# Editing a minibinder against an LprI-like protein

The target is a lysozyme inhibitor LprI-like N-terminal domain-containing protein from Cognatishimia, possibly represented here by a single domain. Its site is mostly helical, with adjoining loops.

Target sequence: MRILTFLLALLAAPVVADDLDCSNAMTQQAMNQCAHASYELADEELNRAYKLAVAQAREMDEYLQDGEEPAVTLLRDAQRAWIAFRDKACEVDSLVVRGGSMQPLIYAGCLEQQTRARTESLLAFAKGML

Starting minibinder, 92 residues: MSEEEKERKLRRGMRTLAYYFERTKDNRKMLKFGVIYFAQEAAEILGPEPEEPALEFIQKVFSNDEEYEEFKKYLGEKLAEFLKEEEEEEEQ

Folding the sequences together gives this model.
């Protein structure tokens, strides 16, 4: 009874996607999962870059004058608008294979590319004016 | 499947790969996935015999930096030639 219960629990244990071998992924399901994982890594870098950009904007706002809109507000509003744009633009990009099993692959690749490009812009802002 | 339908599907696959190449050429892993997808789609259209050799070639090339860069250049040139030919056909 205990041994069977233990074995069933082992079989039911969740397997985290870290067992995925992306260097050998060849099924569409595996390739789509690997593309999504790559986007998640890019999104983590974006979030780090955004925190640095917010820190820079807060420093600017220490010298905020009457009638000026806070830099942190402008940055937050720009980031929200950019996220909405990215998601819709990448949805459109994926239409080249609409209804096919490659559609999630194209969508995730687009998200990663756009996210990495935005990260570069946020890091440049975080460094200040050049 | 008629020869006309085979050609239409292969041309669609080539356009998809060309679109994908421009978006992934700086991301080796993602470019590899697109090339694998195209090879598998082509094998469904043309027959399975070349599929295994093509996948073995892809794995070998994408594992070696020098071979990868040579293949990427070759692929980019061939996809550009394909798109040019399609554009000229549409203008007629």
């Amino acid at each position: 009874m205990r041994i069977l219960t233990f074995l069933l629990a082992l079989l039911a244990a969740p397997v985290v996607a870290d067992d995925l071998d992306c260097s050998n992924a060849m099924t569409q399901q595996a390739m789509n999962q690997c593309a999504h994982a790559s986007y998640e890594l890019a999104d983590e870098e974006l979030n780090r870059a955004y925190k640095l950009a917010v820190a820079q904007a807060r420093e600017m706002d220490e010298y905020l004058q009457d009638g000026e809109e806070p830099a942190v507000t402008l940055l937050r509003d720009a980031q929200r608008a950019w996220i909405a744009f990215r998601d819709k633009a990448c949805e459109v990009d994926s239409l080249v294979v609409r209804g096919g099993s490659m559609q999630p692959l194209i969508y995730a690749g687009c998200l990663e590319q756009q996210t990495r490009a935005r990260t570069e812009s946020l890091l440049a802002f975080a460094k200040g004016m050049l | 499947m008629s020869e006309e339908e085979k050609e239409r599907k292969l041309r669609r696959g080539m356009r998809t790969l060309a679109y994908y190449f421009e978006r992934t050429k700086d991301n080796r892993k993602m470019l590899k996935f697109g090339v694998i997808y195209f090879a598998q789609e082509a094998a469904e259209i043309l027959g399975p015999e070349p599929e295994e050799p093509a996948l073995e070639f892809i794995q070998k090339v994408f594992s070696n930096d020098e071979e990868y860069e040579e293949f990427k250049k070759y692929l980019g040139e061939k996809l550009a030639e394909f798109l040019k030919e399609e554009e000229e056909e549409e203008e007629q």

The site includes the target's nonpolar Met26, Met31, Met102, Leu105 and Ile106 and its acidic Asp93 and Glu112. All structures here are predicted, and the binding outcomes are computed from their interfaces, not measured. Each step is compared with the working design, the best so far.

## Step 1: N27R

Variant N27R is predicted to lower affinity. The binder's loop residue Asn27 grazes the target's Glu112. Arginine might seem a natural partner for that acid, but the variant cannot be placed reliably, leaving the cause unclear. Asn27 stays.

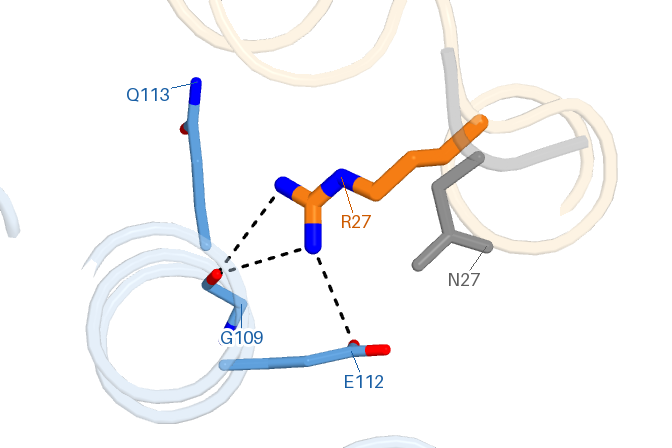
N27R near target Gly109, Glu112 and Gln113, with the old side chain gray, the new one orange and target residues blue. Dashes in these pictures mark polar contacts in a single prediction; the text follows the consensus of the predictions, so the two can differ.

## Step 2: F33N and I36S

If we introduce F33N and I36S, we see looser predicted binding. In binder helix 2, Phe33 rests against the target's Ala25, Met31, Cys34 and Leu105, and Ile36 against its Met31. The smaller, polar replacements yield no dependable model, perhaps because nonpolar packing is lost. Both are discarded.

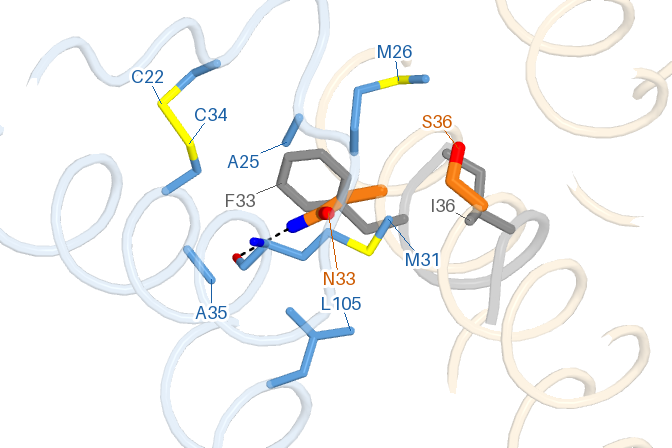
F33N and I36S beside target Ala25, Met31, Cys34 and Leu105.

## Step 3: Y20S and L55A

What Y20S and L55A do to predicted binding is leave it about as is. In binder helix 1, Tyr20 covers the target's Met102, Leu105 and Ile106; serine only brushes Met102 and Ile106. In helix 3, Ala55 still reaches target Met26. Both large side chains seem dispensable, but neither edit is kept.

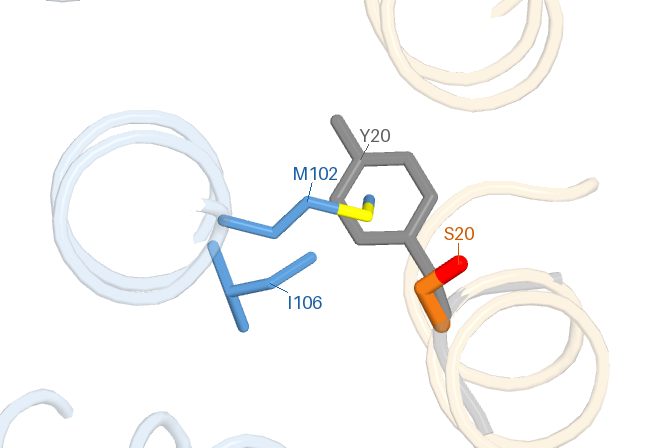
Y20S near target Met102 and Ile106, with the old binder overlaid on the new pose.

## Step 4: T24F

The T24F variant is assessed next, and its predicted binding is stronger than the working design's. Thr24, in binder helix 1, has no lasting target contact. With the pose shifted, phenylalanine lies against the target's Ile106, Gly109 and Gln113, plausibly filling space that glycine leaves open. T24F is carried forward.

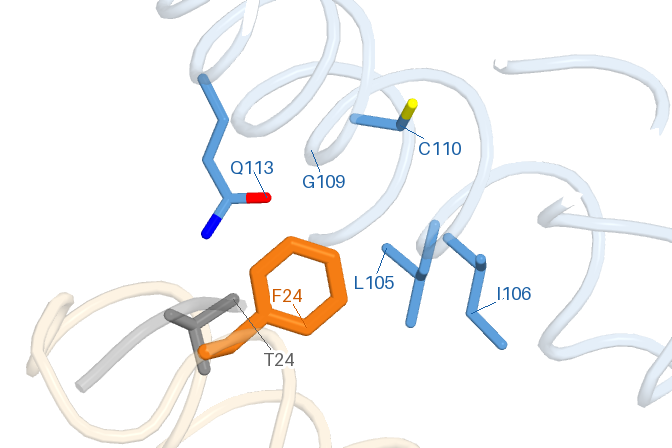
T24F beside target Ile106, Gly109 and Gln113.

## Step 5: Q40R

The Q40R variant is expected to bind about equally well. Gln40, in binder helix 2, hydrogen-bonds to the backbone of target Met26, which arginine merely skims. That bond appears to contribute little. Gln40 stays.

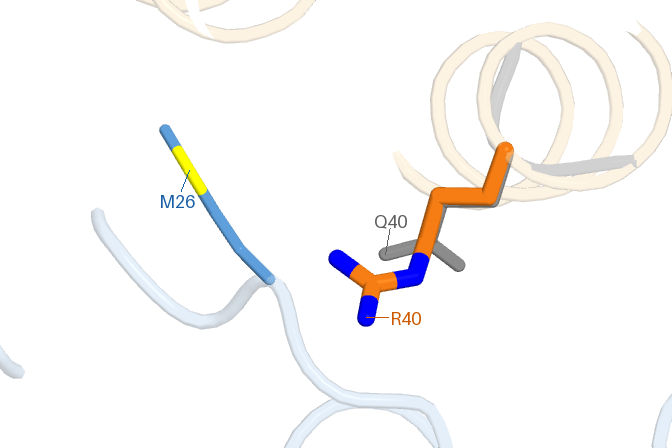
Q40R near target Met26, with the old binder superimposed on the new pose.

## Step 6: F33M

The predicted outcome of F33M is a loss of binding. Methionine keeps the binder's contacts with target Met31, Cys34 and Leu105 but misses Ala25. A flexible nonpolar chain apparently fills this space less well than a broad ring. Phe33 stays.

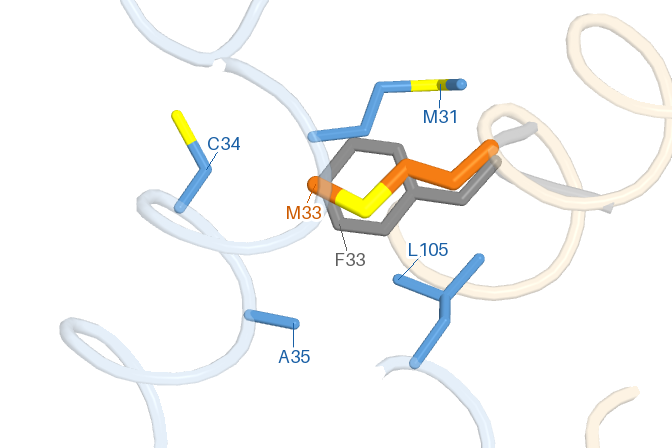
F33M beside target Met31, Cys34 and Leu105, with the old binder overlaid on the new pose.

## Step 7: R12Q and Y20L

Variant R12Q/Y20L is predicted to enhance affinity. In binder helix 1, Gln12 gives up Arg12's faint contact with target Arg98, while Leu20 retains only a light touch on target Met102. Binder Phe24 gains target Cys110. Less charge repulsion or a better fit could be responsible, but neither edit is isolated. Both are kept.

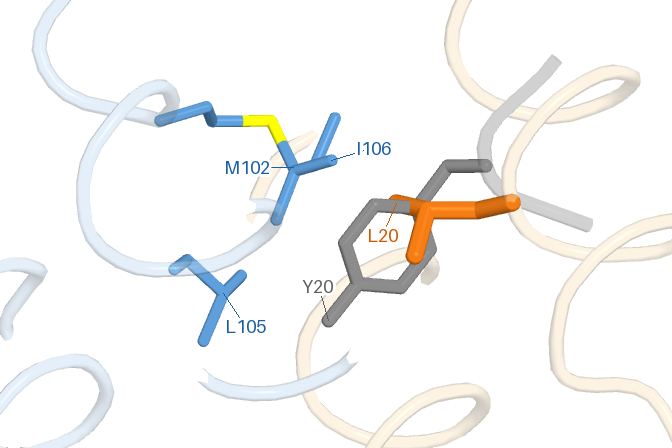
Y20L near target Met102, Leu105 and Ile106.

## Step 8: F33Q

If we introduce F33Q, we see much looser predicted binding. Glutamine still meets the target's Met31 and Leu105 but loses Ala25 and Cys34. The pose shifts, and binder Asn27 loses a hydrogen bond to target Glu112. A polar amide probably suits this nonpolar patch poorly. Phe33 stays.

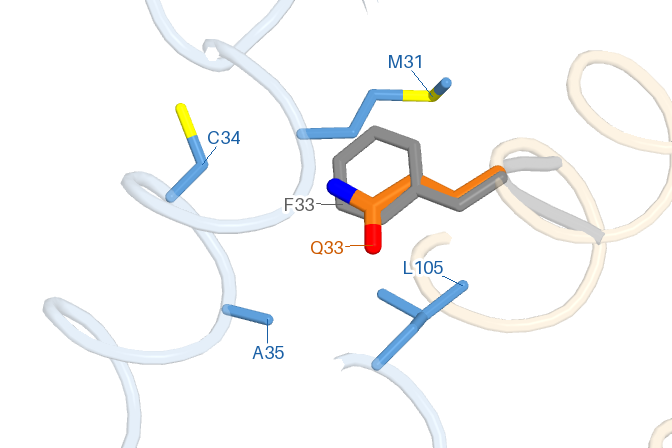
F33Q beside target Met31, Cys34 and Leu105, with the old binder superimposed on the new pose.

## Step 9: F24Y

What F24Y does to predicted binding is weaken it. Binder Phe24 nestles against target Ile106, Gly109 and Cys110. Tyrosine keeps the Gly109 contact and hydrogen-bonds to the backbones of the other two. These bonds may not repay the cost of stripping water from its hydroxyl. Phe24 stays.

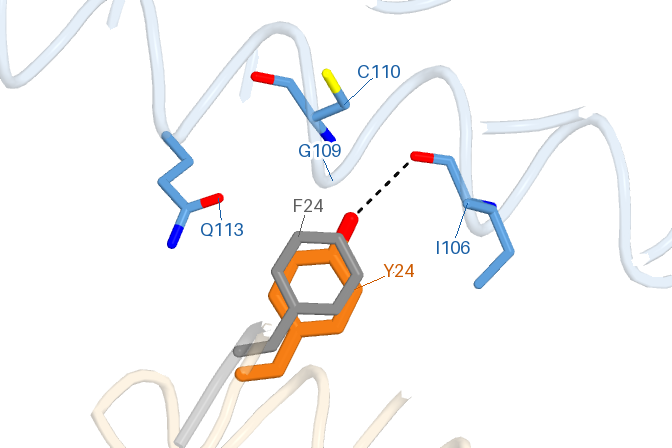
F24Y beside target Ile106, Gly109 and Cys110.

## Step 10: F24Y and E44K

For the variant combining F24Y and E44K, modelled binding is weaker than the working design's. The pose shifts, and Tyr24 again bonds to the target backbone. Position 44, in binder helix 2, makes no steady target contact with either charge. Tyrosine alone could explain the loss, given step 9. Neither edit is kept.

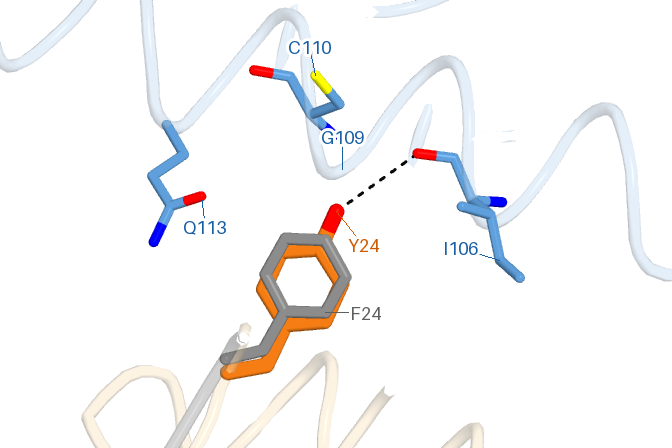
F24Y near target Ile106, Gly109 and Cys110, with the old binder overlaid on the new pose.

## Step 11: M30L and F33S

The M30L/F33S variant is expected to bind worse. In binder helix 2, Leu30 keeps Met30's contact with target Leu105 but loses Gly109, while Ser33 loses target Ala25 and Cys34. Binder Tyr37 spreads onto more of the target, apparently without compensating. Either edit may contribute, and both are discarded.

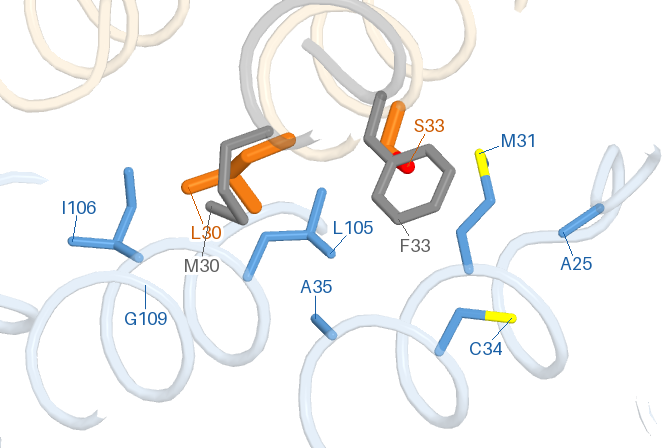
M30L and F33S near target Ala25, Cys34, Leu105 and Gly109.

## Step 12: F24I

The predicted outcome of F24I is a large loss of binding. Isoleucine holds none of the ring's target contacts, the pose shifts, and binder Arg23 loses its hydrogen bonds to target Gln113. Though nonpolar, this shorter, branched side chain seems to lack the necessary reach. Phe24 stays.

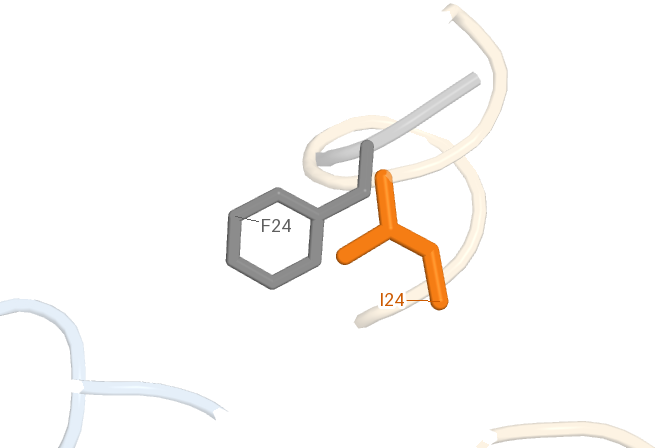
F24I, with the old binder overlaid on the new pose and no target residue close enough to draw.

## Step 13: Q12N

Variant Q12N is predicted to preserve affinity. Neither amide at binder position 12 engages the target consistently, so shortening the side chain probably matters little. Gln12 stays.

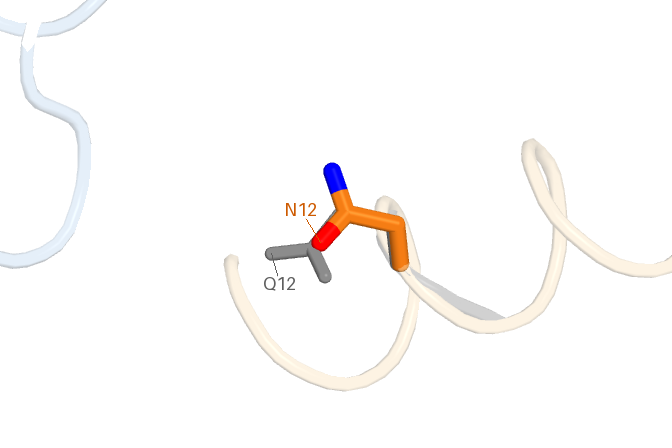
Q12N, with the old binder superimposed on the new pose and no target residue near enough to show.

## Step 14: G34I

If we introduce G34I, we see tighter predicted binding. Gly34, in binder helix 2, has no side chain to offer, whereas isoleucine reaches target Ile106. As the pose shifts, binder Met30 also meets Ile106, and binder Phe38 meets target Met102. The added bulk likely extends the nonpolar interface. G34I is carried forward.

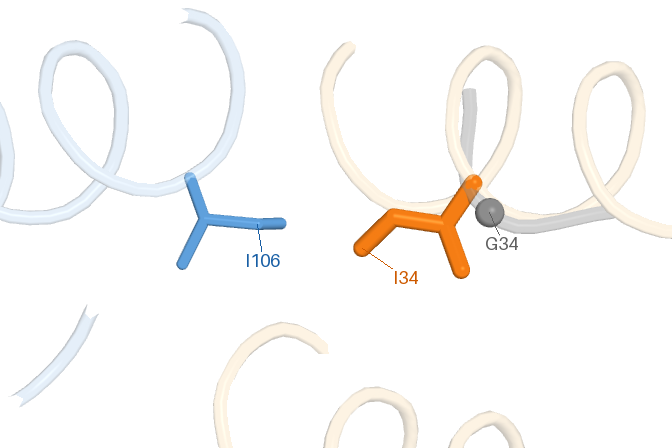
G34I beside target Ile106, with the old binder overlaid on the new pose.

## Step 15: A54S

A54S leaves predicted binding essentially as is. Position 54, in binder helix 3, forms no persistent target contact before or after, so the added hydroxyl seems immaterial. Ala54 stays.

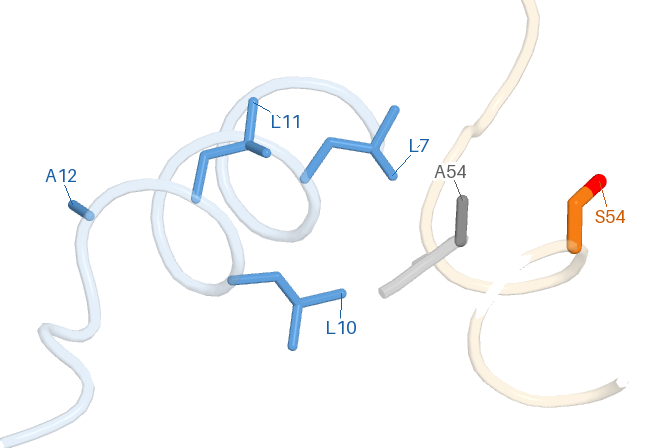
A54S with target Leu7, Leu10, Leu11 and Ala12.

## Step 16: M30N and P53V

For the variant carrying M30N and P53V, predicted binding is weaker than the working design's. Binder Met30 lies against target Leu105, Ile106 and Gly109; in a shifted pose, asparagine only grazes Ala35, Gly109 and Glu112. Position 53, in binder helix 3, stays clear of the target. Lost methionine packing is a plausible cause, though replacing proline could also matter. Both edits are dropped.

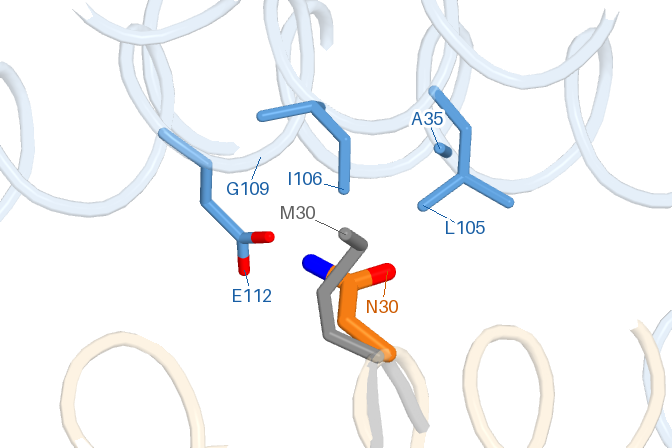
M30N near target Leu105, Ile106, Gly109 and Glu112.

## Step 17: K29R and E52R

The K29R/E52R variant is expected to bind about equally well. In binder helix 2, Lys29 touches target Ser38 and forms a salt bridge with Glu112; arginine instead hydrogen-bonds to Ser38. Position 52, in binder helix 3, has no stable target contact either way. The salt bridge appears replaceable, but neither edit is kept.

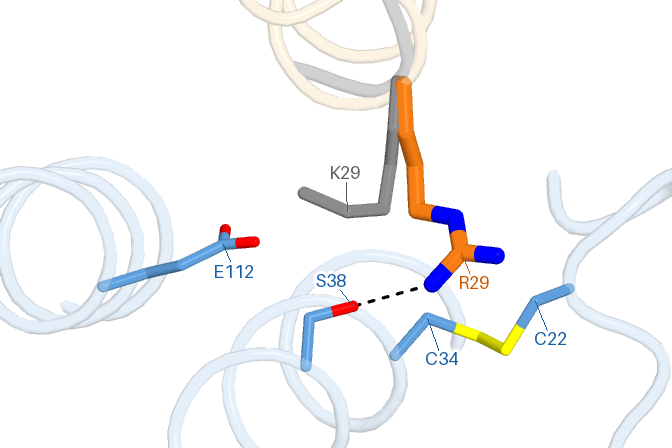
K29R near target Ser38 and Glu112.

## Step 18: R23K and K29M

The predicted outcome of R23K and K29M is a gain in binding. In binder helix 1, Lys23 retains Arg23's salt bridge to target Asp93 and backbone hydrogen bond to Gln113. It adds another bond to Gln113 and packing against Asp93 and Cys110. Binder Met29 trades Lys29's contacts for target Cys34 and Ala35. Closer packing at either position may explain the gain. Both edits are kept.

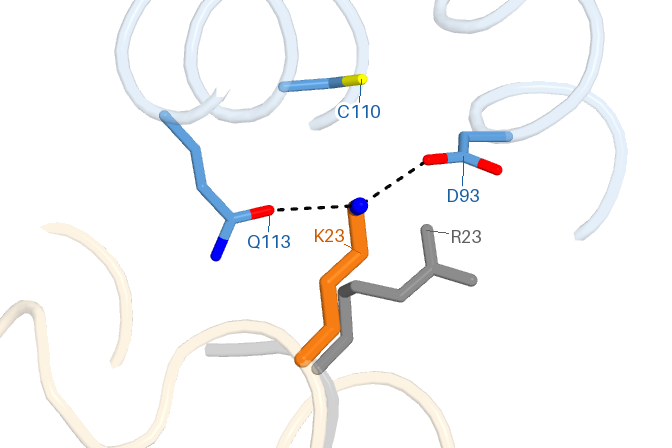
R23K beside target Asp93, Cys110 and Gln113.

## The resulting design and its target

The best design carries R12Q, Y20L, R23K, T24F, K29M and G34I. It is predicted to bind far better than the start, with a confidently modelled interface.

Final sequence: MSEEEKERKLRQGMRTLAYLFEKFKDNRMMLKFIVIYFAQEAAEILGPEPEEPALEFIQKVFSNDEEYEEFKKYLGEKLAEFLKEEEEEEEQ

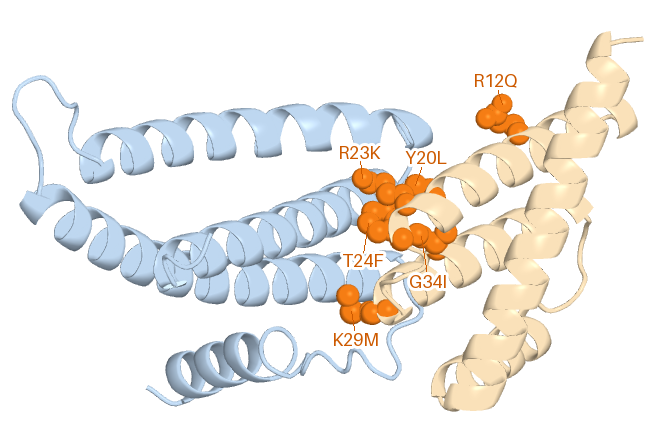
The final complex, with the target pale blue, the binder pale orange and side chains that differ from the start as orange spheres.

The predictions favor phenylalanine at binder position 24, over the target's Ile106, Gly109 and Cys110, and at position 33, against its Ala25, Met31, Cys34 and Leu105. They also favor isoleucine over glycine at binder position 34, facing target Ile106.

With less certainty, because the edits came in pairs, they favor binder Met29 and Met30 for nonpolar packing, Leu20 beside target Met102, an uncharged residue at position 12, and Lys23 between target Asp93 and Gln113.

They disfavor tyrosine or isoleucine at binder position 24, methionine or polar side chains at 33, and arginine in place of Asn27. Overall, this target appears to reward well-fitted nonpolar side chains more consistently than added hydrogen bonds or charges.